# Editing a minibinder against a Staphylococcus acyl-CoA synthetase

How does a small protein grip a surface that mixes greasy side chains, backbone groups and charges of both signs? Covering the greasy parts is favorable, but every polar group buried along the way needs a partner to replace its water. This site on a Staphylococcus acyl-CoA synthetase poses that problem for a 63-residue minibinder.

Target sequence: MNGFATGDFASMDDAGYLYLHGREHDRLIIGGRNVYPSEVEEAIKGTGWFDEVLVIGQAHPKFGEIAILLYKAPTSIDYIDLKCYLSQQIPRYQIPSKLIRVEQFEYTVSGKIARHKMKQWYRESGDKG

Starting binder: HLRYLRPIEVRAPSGVLLHFALFEDPDGDPRVYVVRDGVEHPLELVDPQRDRWRVPPRFLRPR

Folding the sequences together gives this model.
């Protein structure tokens, strides 16, 4: 059983390879529980309401972090509607605490959403909305 | 440009405690370095599907 993580984050085998488990670099810790943004994003995409979604963390004095949904959609999405849908799909602690509509996501040259740029955008402008 | 995320400590089969630094690149993908004597040495990503990174062999041996 070589290769188990020292913690649940990374492990190493006898051949000298390091393995990162899952999407650990994106992992959030909310109320002491692991939350993986990609899993939450997949559930949110199940609504069919969104053009783009991105789940990020925000520091929180009580929970350590809370989940924030940044999204692009044709219309504003009602938080209560989303919460109601997600409560049937994922555990309560994984449901985003805030929804923020974004006019335009930043993208990398590879075509992925530039996660760190969107986190920075949120820190700089999220308190204003 | 790389953003520092967190340290990683793993004990190699030889018993050596290895220290790694995890970064995020502009695409949101991980970049991993082994850290020795305050110097960061990049690991090669050899299998993206397994998130499998090669540690240079010189770091796997006791000093």
């Amino acid at each position: 059983m070589n290769g188990f993580a020292t913690g649940d984050f990374a492990s190493m085998d006898d051949a000298g390879y390091l393995y990162l488990h899952g999407r650990e670099h994106d992992r959030l810790i909310i109320g002491g529980r692991n939350v993986y943004p990609s899993e939450v994003e997949e559930a949110i995409k199940g609504t069919g309401w969104f053009d783009e979604v991105l789940v990020i963390g925000q520091a929180h004095p009580k929970f350590g972090e809370i989940a924030i949904l940044l999204y692009k959609a044709p219309t504003s999405i009602d938080y209560i509607d989303l919460k109601c849908y997600l409560s049937q799909q994922i555990p309560r602690y994984q449901i985003p605490s805030k929804l923020i509509r974004v006019e335009q996501f930043e993208y990398t040259v590879s075509g992925k959403i530039a996660r760190h740029k969107m986190k920075q955008w949120y820190r700089e402008s999220g308190d204003k909305g | 440009h790389l953003r520092y995320l967190r340290p990683i400590e793993v004990r190699a089969p030889s018993g050596v405690l290895l220290h790694f630094a995890l970064f995020e690149d502009p695409d949101g993908d991980p970049r991993v370095y082994v850290v020795r004597d305050g110097v960061e040495h990049p690991l090669e990503l050899v299998d993206p599907q397994r998130d499998r990174w090669r540690v240079p062999p010189r770091f796997l041996r006791p000093r």

All structures and binding effects here are a model's presumably reasonable guesses, not measurements. Each variant is built on and compared with the template, the best design so far. Edits always refer to binder residues.

## R6E and R52Q

Binder R6, in the first strand, rests on target F9 near the like-charged R27. Binder R52, in the fifth, lies against target Y17 and Y19. Do R6E and R52Q make the binder less sticky?

Result: No, it is predicted to be much stickier, and this variant becomes the template.

Binder E6 hydrogen-bonds to the backbone of target E24 and H25, and Q52 to target Y19. Binder E24 also gains a salt bridge to target R23. Trading repulsion for hydrogen bonds probably helps, though neither edit is tested alone.

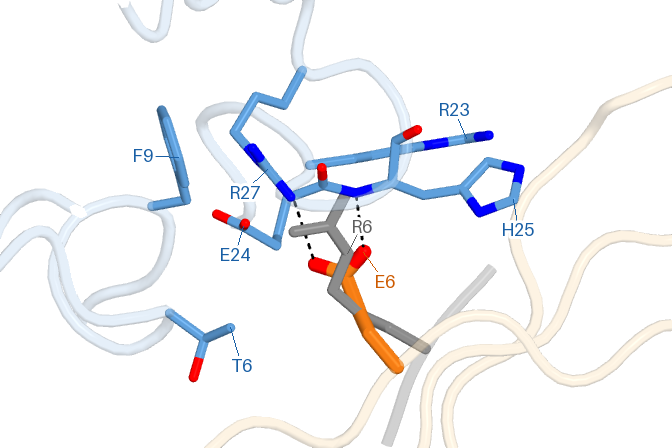
R6E, with the old side chain gray, the new one orange, and target residues including F9, E24, H25 and R27 blue. The close-ups each come from a single predicted structure, whose polar contacts are dashed; the description keeps to bonds found in a majority of the models.

## E9P, L18F and D27A

In the binder's strands, E9 grazes target T6 and G7, and L18 meets target M12. Loop residue D27 touches target V109. What happens to binding with E9P, L18F and D27A?

Result: Predicted binding drops sharply.

Binder F18 still meets target M12, but A27 has no lasting contact, and binder D29 loses its bond to the target S110 backbone. Proline, lacking a backbone NH, may also disturb the first strand.

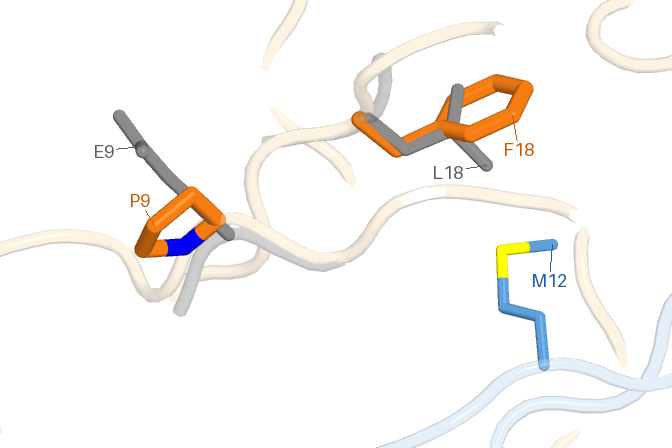
E9P and L18F near target M12, with the old binder overlaid on the new pose.

## L43K and V55A

Binder loop residue L43 touches target L18. In the fifth strand, V55 contacts target M12 and pairs with the G16 backbone. How would L43K and V55A change the interaction?

Result: They are predicted to weaken it greatly.

The model cannot place this variant reliably, so its contacts are unknown. Adding charge and removing bulk beside a hydrophobic patch are plausible causes.

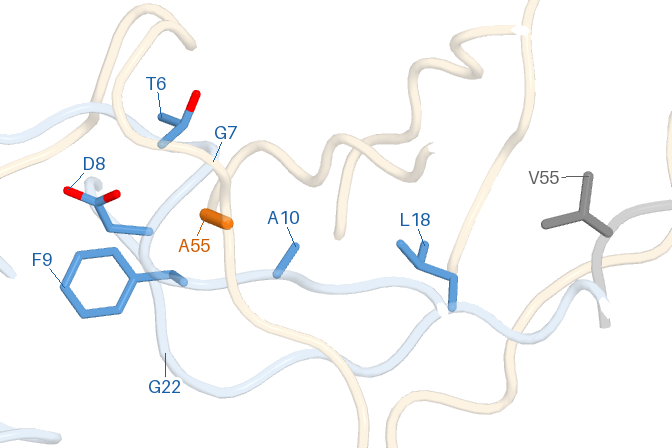
V55A overlaid on the earlier design's pose, with target residues including F9, A10 and L18.

## E9D, S14N and P30T

Binder E9 is peripheral, loop residue S14 has no regular partner, and third-strand P30 only brushes target L20 and R23. Does binding rise after E9D, S14N and P30T?

Result: Yes, predicted binding rises, and all three edits join the template.

Binder T30 hydrogen-bonds to target R23, while binder I8 and L22 settle against target A10 and L20, respectively. The new hydroxyl is a tempting explanation, but D9 and N14 could act indirectly despite lacking stable contacts.

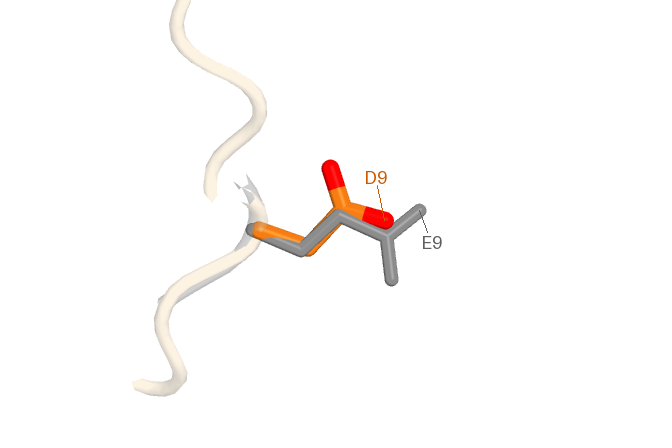
E9D, with no target residue near enough to draw.

## E6R, F20L and Q52R

Binder E6 and Q52 hold the target's E24–H25 backbone and Y19, and second-strand F20 covers target L18. Is the variant with E6R, F20L and Q52R a stronger binder than the template?

Result: No, it is modelled as far weaker.

Binder L20 still touches target L18, and R6 even forms a salt bridge with target E24. However, the hydrogen bonds from positions 6 and 52 disappear, as does the bridge to target R23. The new charge pair apparently cannot compensate.

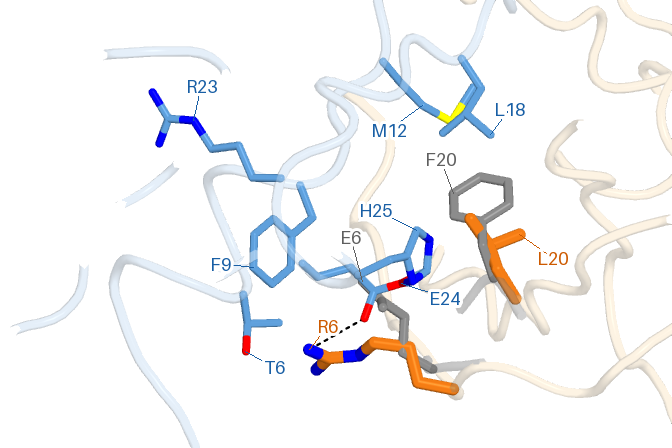
E6R and F20L among target residues including F9, L18, R23 and E24.

## P13L, D29H and R54A

Binder loop residue P13 sits on target M12, D13 and D14. Third-strand D29 hydrogen-bonds to target T108 and S110, and fifth-strand R54 leans on target Y17. Are P13L, D29H and R54A a downgrade?

Result: Yes, a large predicted downgrade.

Binder A54 retains its partner, but L13 keeps only target D14, and H29 merely grazes target H116. Losing aspartate's hydrogen bonds to the target loop probably contributes.

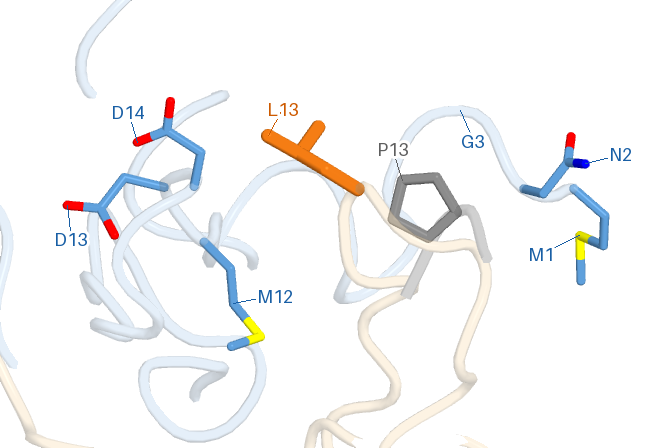
P13L beside target residues including M12, D13 and D14.

## P48A and R58E

In the binder's loops, P48 skims target S110 and K112, while R58 makes no lasting contact. Do P48A and R58E make the binder less sticky?

Result: No, it is predicted to be about equally sticky, and the template stays.

Both positions remain peripheral, which may explain the tolerance. Target R23 switches its salt bridge from binder E24 to binder D51.

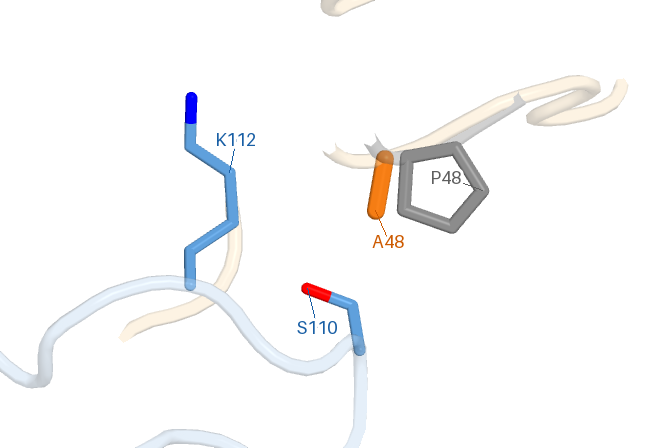
P48A with target S110 and K112.

## L5M, N14M and D29L

First-strand L5 lies against target R23 and H25, binder N14 is unengaged, and binder D29 holds target T108 and S110. What happens to binding with L5M, N14M and D29L?

Result: It is expected to fall steeply.

The binder shifts, M5 moves onto target E24, and binder E6 loses contacts. Leucine cannot reproduce aspartate's side-chain hydrogen bonds, which may let the binder slip.

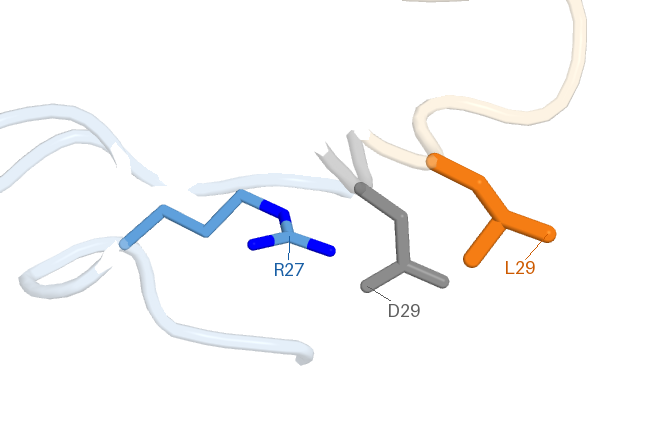
D29L and target R27, with the old binder overlaid on the new pose.

## P7A and P48A

Binder P7, in the first strand, has no regular partner, and P48 lies just within reach of target S110 and K112. How would P7A and P48A change the interaction?

Result: The prediction barely changes, and neither edit is kept.

Binder A48 nestles against target S110, and target R23 again switches to binder D51. Neither proline seems essential.

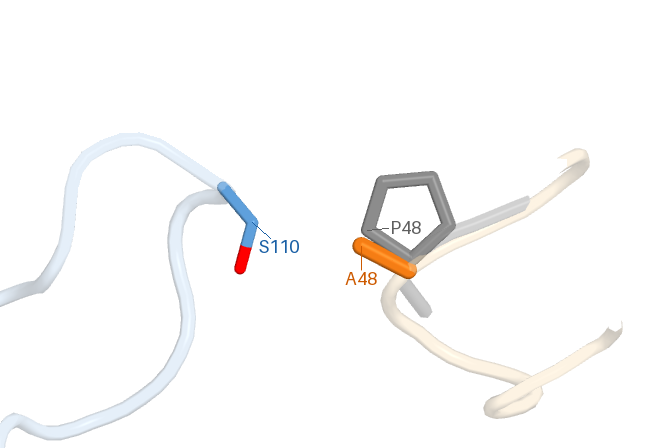
P48A beside target S110.

## E6H and W53M

Binder E6 bonds to the backbone of target E24 and H25, and fifth-strand W53 pairs backbone to backbone with target L18. Does binding rise after E6H and W53M?

Result: No, computed binding falls.

Binder M53 preserves the pairing and touches target L20. H6 keeps the bond to target E24 but not H25, suggesting that histidine only partly replaces a carboxylate, whose oxygens can each accept hydrogen bonds.

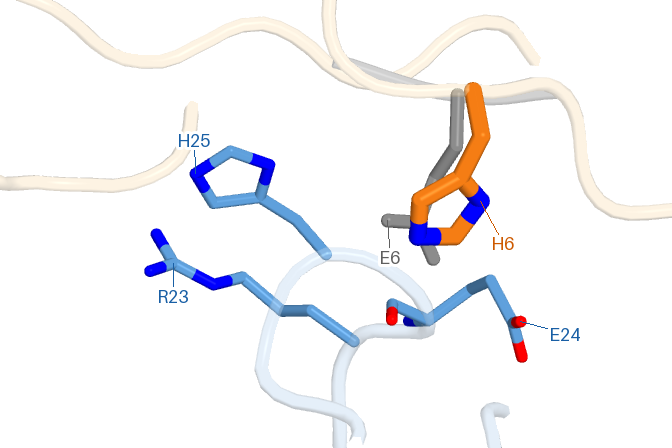
E6H with target R23, E24 and H25.

## R3P, A12S and D51G

In the binder's first strand, R3 brushes target H25, and A12 target G3 and M12. Fifth-strand D51 pairs with target L20 and forms a salt bridge to target K112. Do R3P, A12S and D51G give a stronger binder?

Result: No, the model predicts a much weaker one.

Binder S12 meets target M12, but G51 retains only the backbone pairing, and binder E6 loses contacts. The missing charge, glycine's flexibility or a proline in the strand could each be responsible.

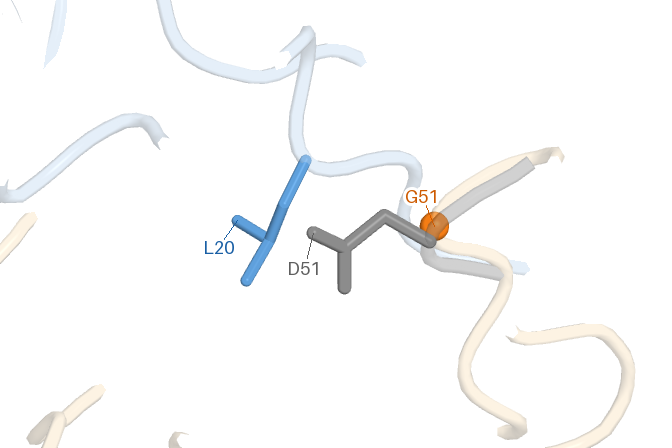
D51G and target L20, with the old binder overlaid on the new pose.

## A12Q and E24Y

Binder A12 sits at the interface's fringe, while the binder's second-strand E24 forms a salt bridge with target R23. Should A12Q and E24Y count as a downgrade?

Result: Yes, the computed loss is large.

Binder Y24 gives up the bridge and scarcely reaches target D26. Q12 presses on target M12, which loses contact with binder P13. Both the lost charge pair and local crowding may matter.

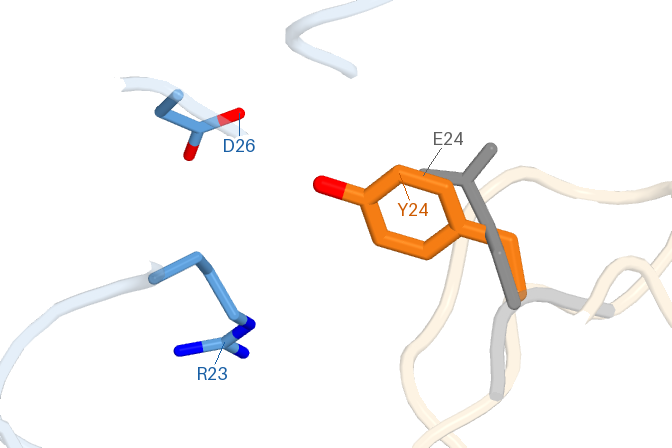
E24Y with target R23 and D26.

## E6Q, L22V and V32Y

Binder E6 grips the target backbone, second-strand L22 touches target L20, and third-strand V32 grazes target L18 and L20. Do E6Q, L22V and V32Y make the binder less sticky?

Result: Yes, far less sticky in the prediction.

No trustworthy bound arrangement emerges, so contacts cannot explain this result. Tyrosine's bulk is one suspect, and the lost charge another.

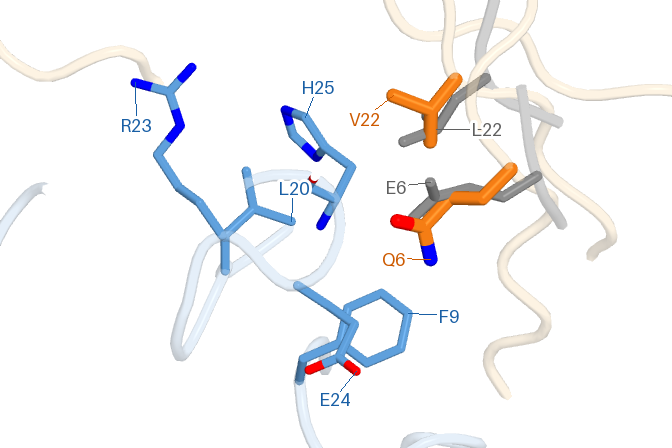
E6Q and L22V with target F9, L20, R23, E24 and H25.

## R3A, V10A and D29T

Binder R3 is peripheral, first-strand V10 spans target A10, S11 and M12, and binder D29 bonds to target T108 and S110. What happens to binding with R3A, V10A and D29T?

Result: Modelled binding goes down substantially.

Binder A10 reaches only target M12, and T29 rests on target V109 without the old hydrogen bonds. Thinner packing and a looser hold on the loop are both likely costs.

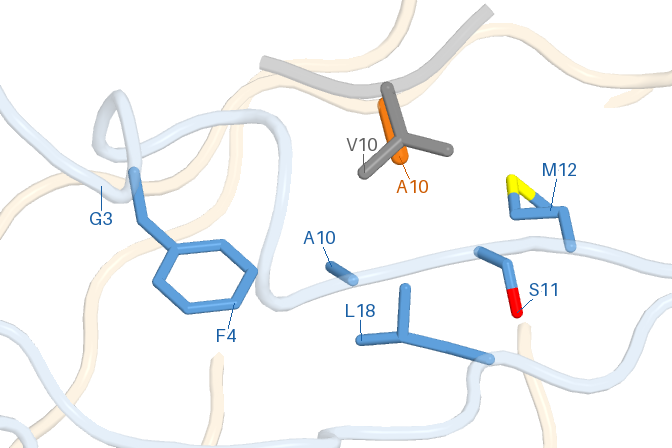
V10A among target residues including A10, S11, M12 and L18.

## R11Y, N14S and D29S

First-strand R11 skims target N2, G3 and F4. Binder N14 remains unengaged, and D29 holds the target loop. How would R11Y, N14S and D29S change the interaction?

Result: They are expected to weaken it severely.

Binder Y11 gains a backbone bond to target F4, but S29 hardly reaches the loop. A small polar side chain seems a poor substitute for aspartate here.

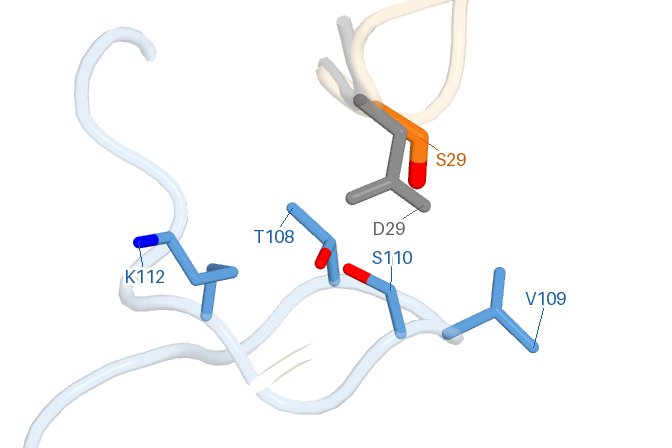
D29S with target T108, V109, S110 and K112.

## P13L and D51N

Binder P13 covers target M12 through D14, and binder D51 engages target L20 and K112. Does binding rise after P13L and D51N?

Result: No, it is predicted to fall.

Binder N51 adds a hydrogen bond to the target L20 backbone but loses the salt bridge, and L13 again touches only target D14. Either loss could explain the decline.

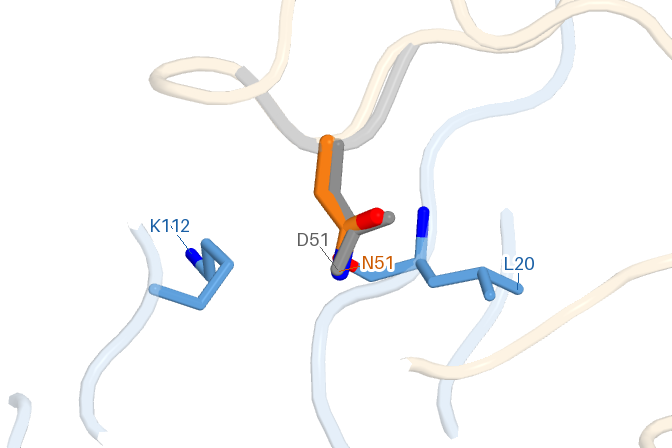
D51N with target L20 and K112.

## F23Y, R31H and W53F

Binder F23 and R31, in the second and third strands, lack stable target contacts. W53 pairs with the target L18 backbone. Do F23Y, R31H and W53F give a stronger binder than the template?

Result: Yes, it is predicted to be stronger, and it becomes the template.

Binder F53 keeps the pairing and lies against target L20, while binder D27 gains a salt bridge to target K117. The smaller ring may fit better, but unsuccessful variants make that L20 contact too. Y23 and H31, still unengaged, might help indirectly.

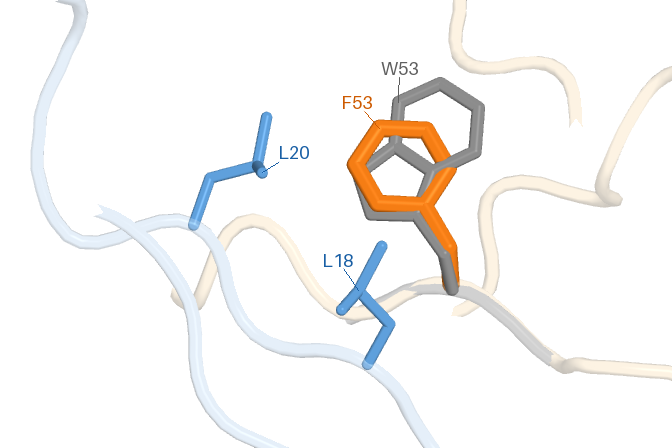
W53F with target L18 and L20.

## V32L and V55I

Binder V32 lightly touches target L18 and L20, while V55 contacts target M12 and the G16 backbone. Are V32L and V55I a downgrade?

Result: No, they are essentially a lateral move in the prediction, and are not kept.

Both larger side chains reach target L18, but binder T30 loses its bond to target R23. The gains and losses may cancel.

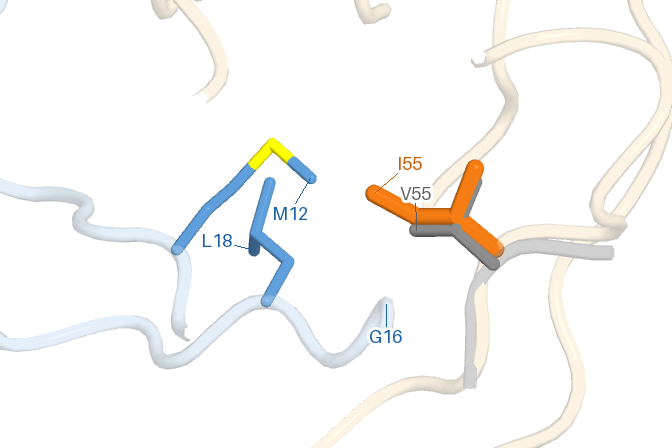
V55I with target M12, G16 and L18.

## What this target wants

The best design carries R6E, E9D, S14N, F23Y, P30T, R31H, R52Q and W53F. It is predicted to bind far better than the starting binder, with a confidently modelled interface.

Best design: HLRYLEPIDVRAPNGVLLHFALYEDPDGDTHVYVVRDGVEHPLELVDPQRDQFRVPPRFLRPR

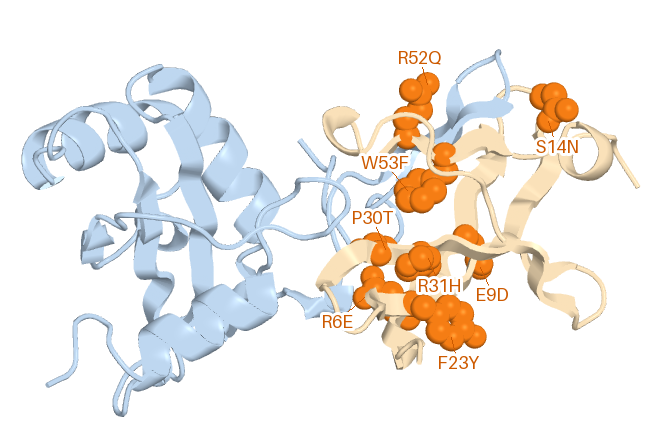
The final complex, with the target pale blue, the binder pale orange and side chains that differ from the start as orange spheres.

The predictions favor a binder whose positions 51, 53 and 55 pair with the backbone of target L20, L18 and G16. Nonpolar binder residues, including V10, P13, F20, F53 and V55, cover the patch formed by target M12, L18 and L20.

Around that patch, they favor well-placed carboxylates: binder E6 for the target E24–H25 backbone, D29 for target T108 and S110, E24 for target R23, D51 for target K112, and D27 for target K117. Binder T30 and Q52 add neutral hydrogen-bonding groups.

Because the edits come in groups, individual blame is uncertain. Still, the predictions argue against replacing those acids, restoring arginine at position 6, shrinking V10 or V55 to alanine, or putting lysine at position 43 beside the hydrophobic patch.